Scientist: The target is a thioredoxin family protein from Metamycoplasmataceae, possibly just one domain, and the binder is a nanobody.

Target: MKKQMFEINSFNELENIIKSNKGILLIDFTSPACGPCLMLTPVLEKLVDENICSVASINILENRELAREFKISVTPTIAIAKDNKIIESFLGYQPFESWVEIIEKINASHNK

Starting nanobody: QVQLVESGGGLVQAGGSLRLSCAASGLTLSLLVVGWFRQAPGKEREFVAAITSGGSTKYADSVKGRFTISRDNSKNTQYLQMNSLKPEDTAVYYCAAAYLPGSYGPDSFSYWGQGTQVTVSS

Where is the site?

Colleague: Numbering each chain sequentially, it spans the target's helical E69 and F70, loop residues K71 to S73 and N84, and strand residues T77, A79 and K85 to S89. The nanobody approaches mainly through CDR3. All structures and binding effects here are predictions, not experimental findings.

Scientist: What does L100I do? The binder's L100, in CDR3, rests against the target's F70, I86 and S89.

Colleague: Predicted affinity decreases sharply, and the mutant has no reliable placement. Isoleucine is similarly hydrophobic but branches nearer the backbone, so shape probably matters on this patch.

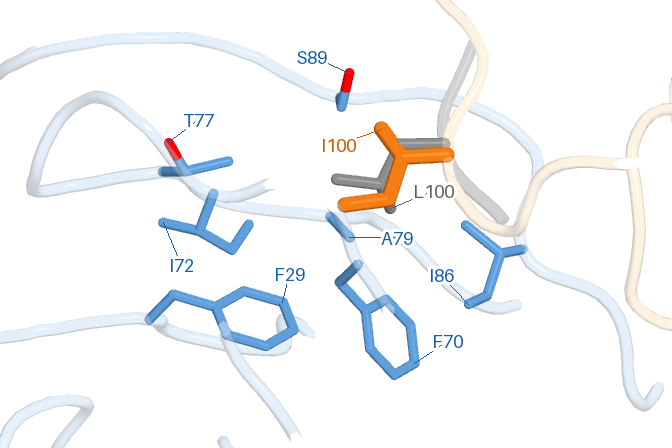
L100I near target F70, I86 and S89, with the old side chain gray, the new one orange and target residues blue. Only one of the repeated predictions is pictured each time, with dashes for its possible hydrogen bonds; the text follows the consensus of the predictions, so the two can differ.

Scientist: And L100V, against the same residues?

Colleague: It comes out far behind in the prediction, again without a dependable pose. Valine shares that early branch and is shorter, suggesting the patch needs leucine's shape and reach.

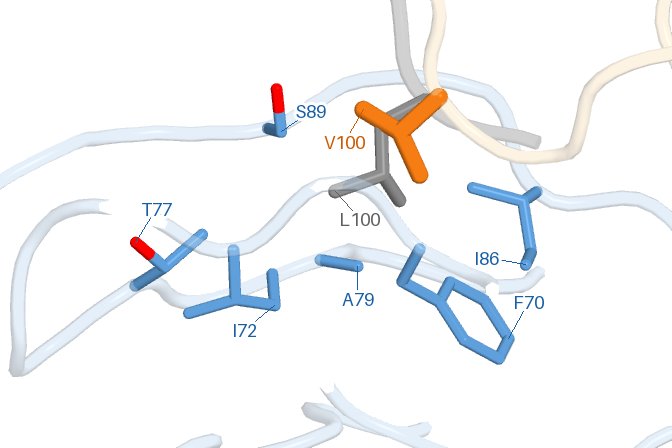
L100V near target F70, I86 and S89.

Scientist: What about S53A/S110T? S53 in CDR2 touches target K85 and hydrogen-bonds to I86's backbone; S110 in CDR3 bonds to the backbone of target E69.

Colleague: The modelled interface improves greatly, making this the running best. A53 keeps only the K85 contact, while T110 retains its bond and also leans on E69. Threonine's extra methyl may help, but the substitutions' contributions can't be separated.

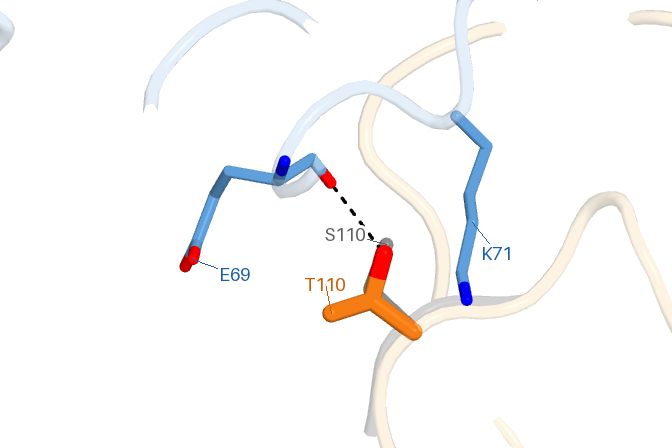
S110T beside target E69 and K71.

Scientist: Next is P101L/S108Q, in CDR3. P101 lies against target E88, its backbone hydrogen-bonded to S89; S108 grazes target K71.

Colleague: This is far inferior to the running best by the score, and its pose is uncertain. Losing proline's rigidity could loosen the loop, though either substitution might contribute.

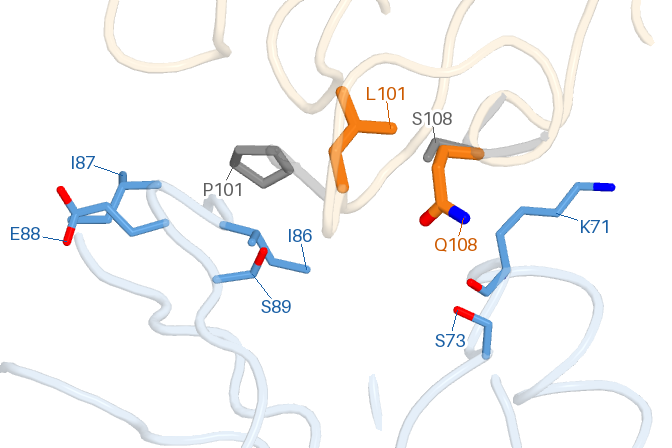
P101L/S108Q laid onto the earlier design's pose, near target K71, S73, E88 and S89.

Scientist: And Y99L/P101F? Besides that proline, it replaces Y99, which contacts target F11, E69 and F70.

Colleague: Predicted affinity decreases steeply, with no trustworthy arrangement of the complex. Removing either the aromatic ring beside F70 or the proline's backbone restraint could explain it.

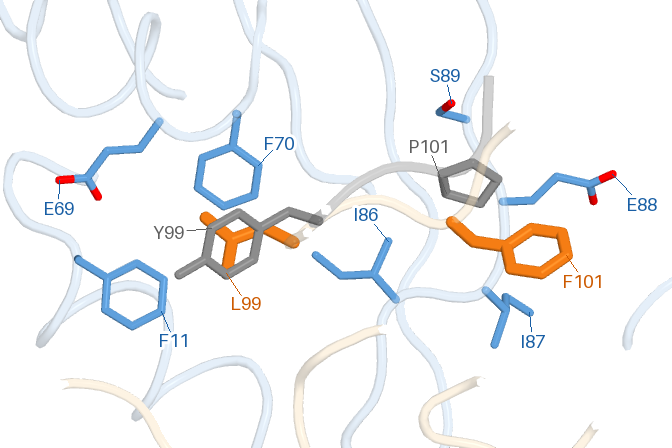
Y99L/P101F near target F11, E69, F70, E88 and S89.

Scientist: How about Y99H/S108R, replacing that tyrosine and the serine near target K71?

Colleague: It comes out ahead in the prediction and becomes the running best. H99 keeps tyrosine's contacts and adds a hydrogen bond to target E69; R108 brushes K71, S73 and L91. A polar ring plausibly suits an acid beside an aromatic, though arginine may share the credit.

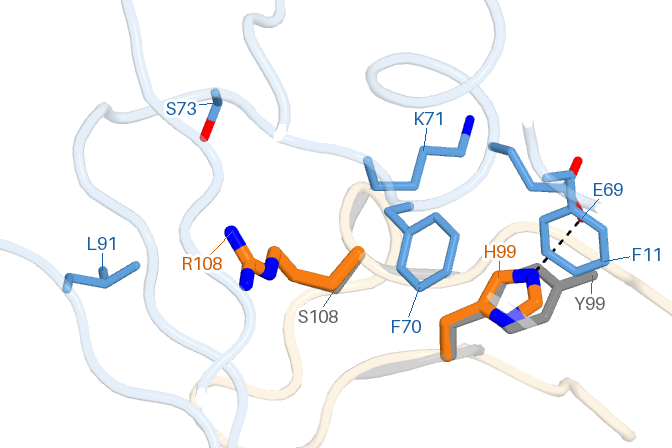
Y99H/S108R among target F11, E69, F70, K71, S73 and L91.

Scientist: T110 now bonds to target E69's backbone and touches K71. What does T110R do?

Colleague: Predicted affinity is essentially unchanged, so threonine stays. R110 lies along E69 and K71 and forms a salt bridge with E69, perhaps offsetting the backbone bond it loses.

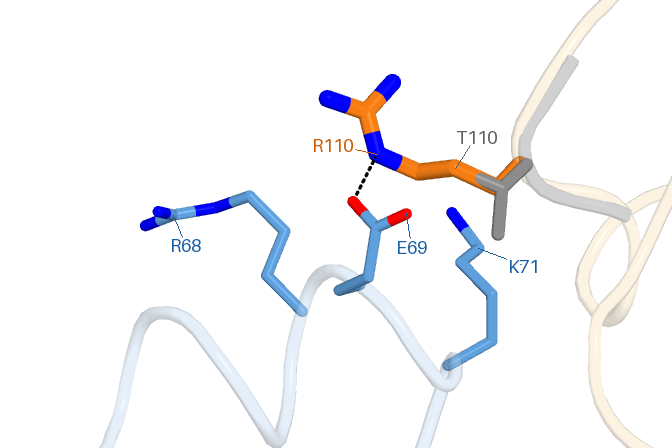
T110R beside target R68, E69 and K71.

Scientist: And D107W/R108I? The binder's D107 only skims target K71, and R108 lightly meets K71, S73 and L91.

Colleague: The modelled interface deteriorates greatly. Both new residues merely graze K71. Hydrophobic side chains may suit this polar edge poorly, but neither can be singled out.

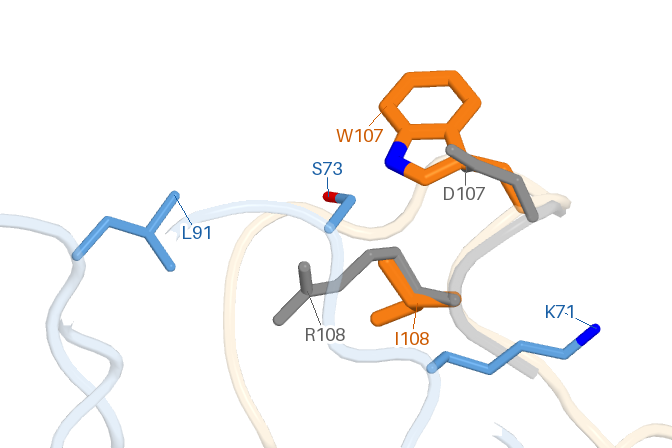
D107W/R108I near target K71, S73 and L91.

Scientist: What if that aspartate alone changes, with D107G?

Colleague: The mutant is inferior by the score. Glycine still grazes target K71, so contacts explain little. Lost attraction to the lysine, or a floppier loop, could be responsible.

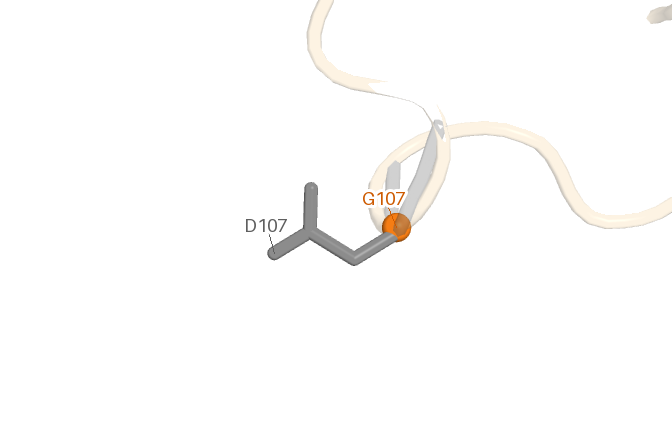
D107G, with no target residue close enough to draw.

Scientist: Y111 in CDR3 hydrogen-bonds to target E69. How does Y111T fare?

Colleague: Predicted affinity decreases substantially. T111 makes no lasting contact with the target; its hydroxyl probably cannot reach E69.

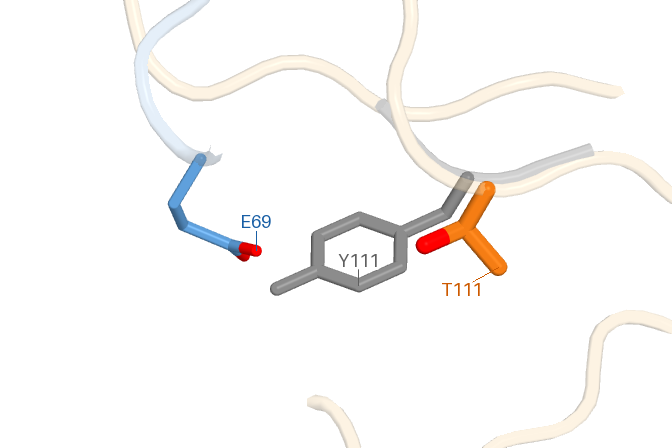
Y111T with target E69.

Scientist: And T110N, where threonine meets target K71 and E69's backbone?

Colleague: It comes out behind in the prediction. N110 preserves both interactions, although the binder's H99 loses touch with target F11. The backbone bond alone apparently doesn't make a good fit.

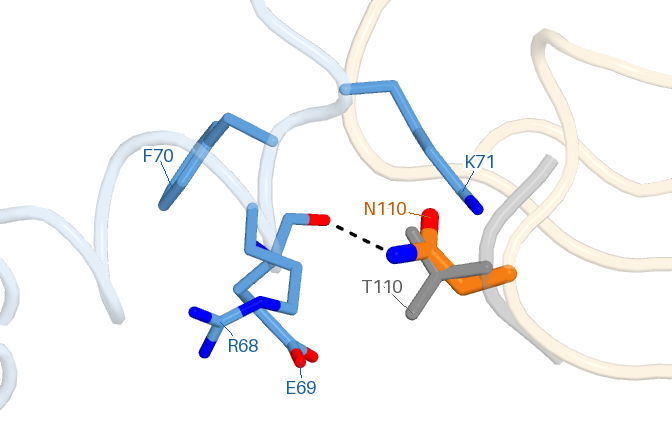
T110N near target R68, E69, F70 and K71.

Scientist: What about T110Y at the same spot?

Colleague: Here the modelled interface deteriorates markedly. Y110 touches target K71 but loses the E69 backbone bond, seemingly without anything like arginine's salt bridge to compensate.

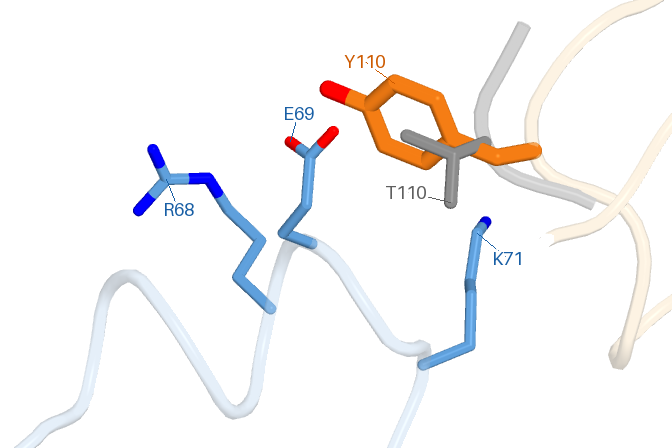
T110Y beside target R68, E69 and K71.

Scientist: P101A/Y111R changes the proline at target E88 and S89, and the tyrosine bonded to E69. What happens?

Colleague: It falls far behind in the prediction, with no convincing pose. Arginine could in principle pair with E69, but disturbing both anchors leaves the cause unresolved.

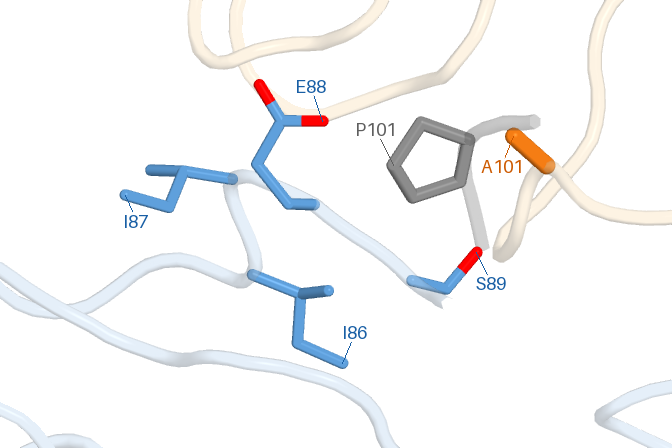
P101A near target I86, I87, E88 and S89.

Scientist: And P101L by itself, against target E88 and S89?

Colleague: Predicted affinity decreases heavily, and no pose is reliable. This substitution alone is enough for that loss. Proline likely holds the backbone in position to bond with S89.

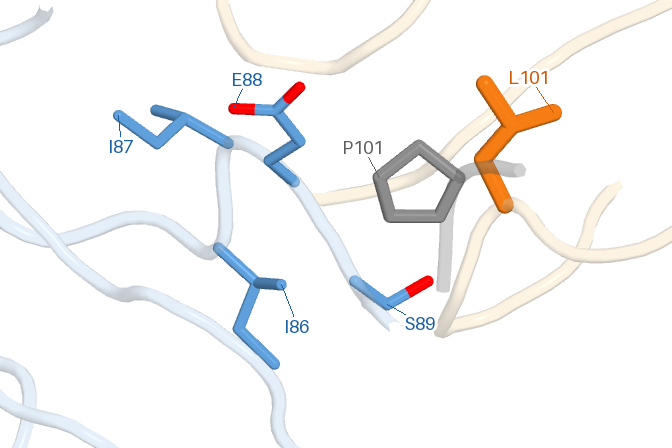
P101L near target I86, I87, E88 and S89.

Scientist: What does Y111D do to the hydrogen bond with target E69?

Colleague: The mutant is much inferior by the score, and too uncertainly placed to assign contacts. Aspartate, like threonine, is probably too short, and its charge may also repel E69.

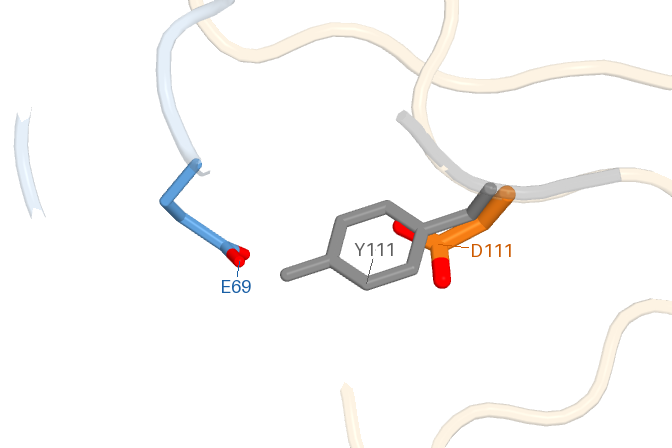
Y111D with target E69.

Scientist: How about L32F? The binder's L32, in CDR1, has no persistent target contact.

Colleague: Predicted affinity increases, so this becomes the running best. F32 has no persistent contact either, leaving the gain unexplained by the interface. It might support the binder's own loops.

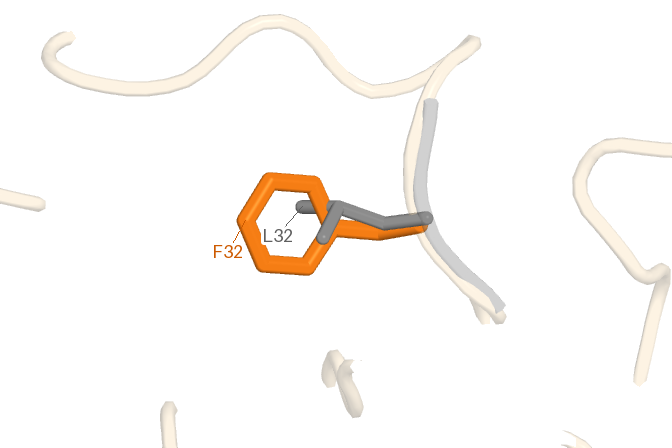
L32F, with no target residue close enough to draw.

Scientist: And H99Y/P101R? H99 bonds to target E69 and rests against E69 and F70; P101 still meets E88 and S89.

Colleague: The modelled interface deteriorates severely, leaving no credible pose. Tyrosine was tolerated at 99 earlier, so losing proline is the likelier cause.

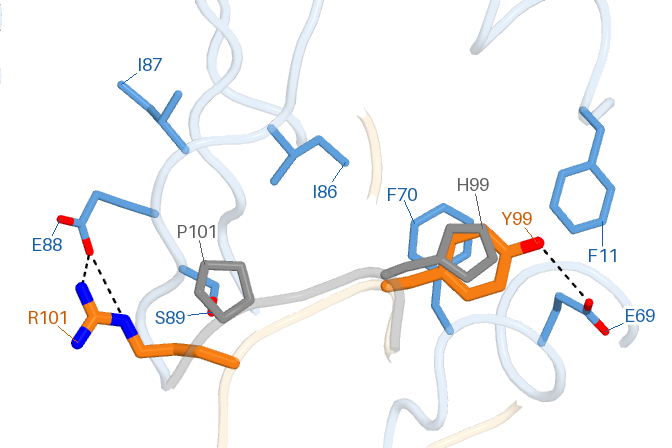
H99Y/P101R near target F11, E69, F70, E88 and S89.

Scientist: What about A53S/H99Y, replacing that histidine and the alanine against target K85?

Colleague: It is inferior by the score. S53 trades the K85 contact for a bond to I86's backbone, Y99 matches histidine's contacts, including the E69 bond, and R108 gains a bond to target S73. Extra hydrogen bonds don't guarantee a better prediction, and the contacts don't reveal which reversion is costly.

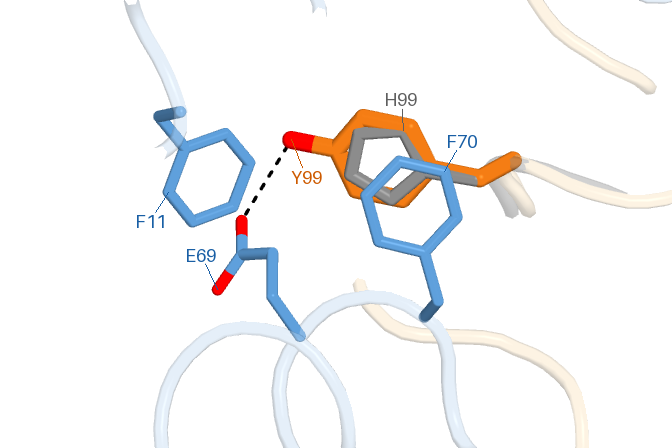
H99Y beside target F11, E69 and F70.

Scientist: And T110N with F32 present, where threonine touches target E69 and bonds to its backbone?

Colleague: Predicted affinity decreases again. N110 keeps those interactions and adds contact with K71. Threonine's compact shape may fit better, though the contacts don't show why.

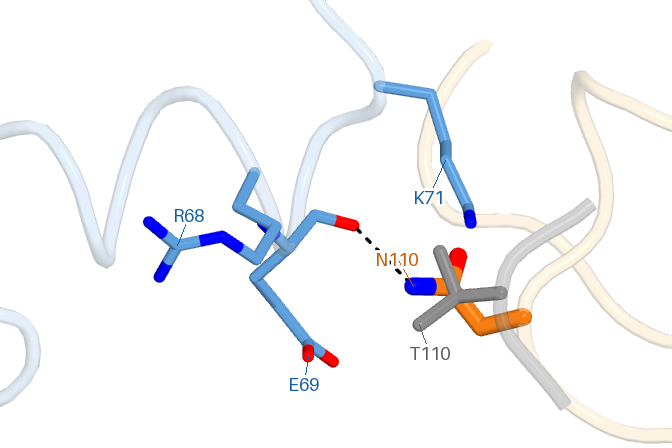
T110N beside target R68, E69 and K71.

Scientist: Which design is best overall?

Colleague: The one carrying L32F/S53A/Y99H/S108R/S110T. It comes out far ahead of the start in the prediction, with a confidently modelled interface in which R108 hydrogen-bonds to target K71's backbone.

Final nanobody: QVQLVESGGGLVQAGGSLRLSCAASGLTLSLFVVGWFRQAPGKEREFVAAITAGGSTKYADSVKGRFTISRDNSKNTQYLQMNSLKPEDTAVYYCAAAHLPGSYGPDRFTYWGQGTQVTVSS

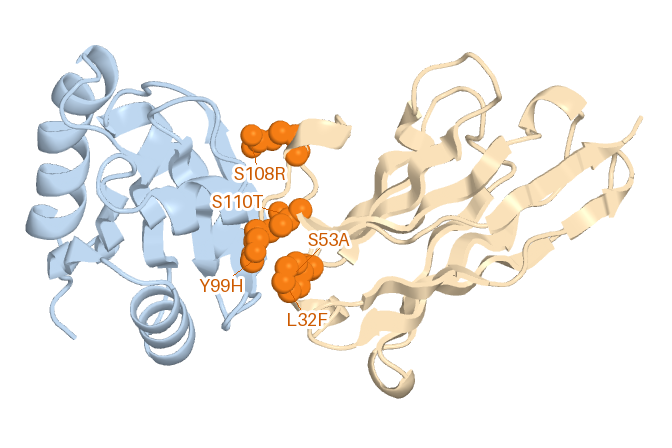
The final complex, with the target pale blue, the binder pale orange and side chains that differ from the start as orange spheres.

Scientist: So what does this target want from a binder?

Colleague: The predictions favor leucine at binder position 100 against target F70 and I86, and proline at 101 along E88 and S89. Around target E69, they favor tyrosine at 111 for its long-reaching hydrogen bond, a polar ring such as histidine at 99, and threonine at 110, where arginine does about as well. They also favor D107 and F32, while A53 and R108 are supported only in combination with other substitutions. They argue against early branching at 100, replacing the proline, short side chains at 111, asparagine or tyrosine at 110, and a hydrophobic pair at 107 and 108.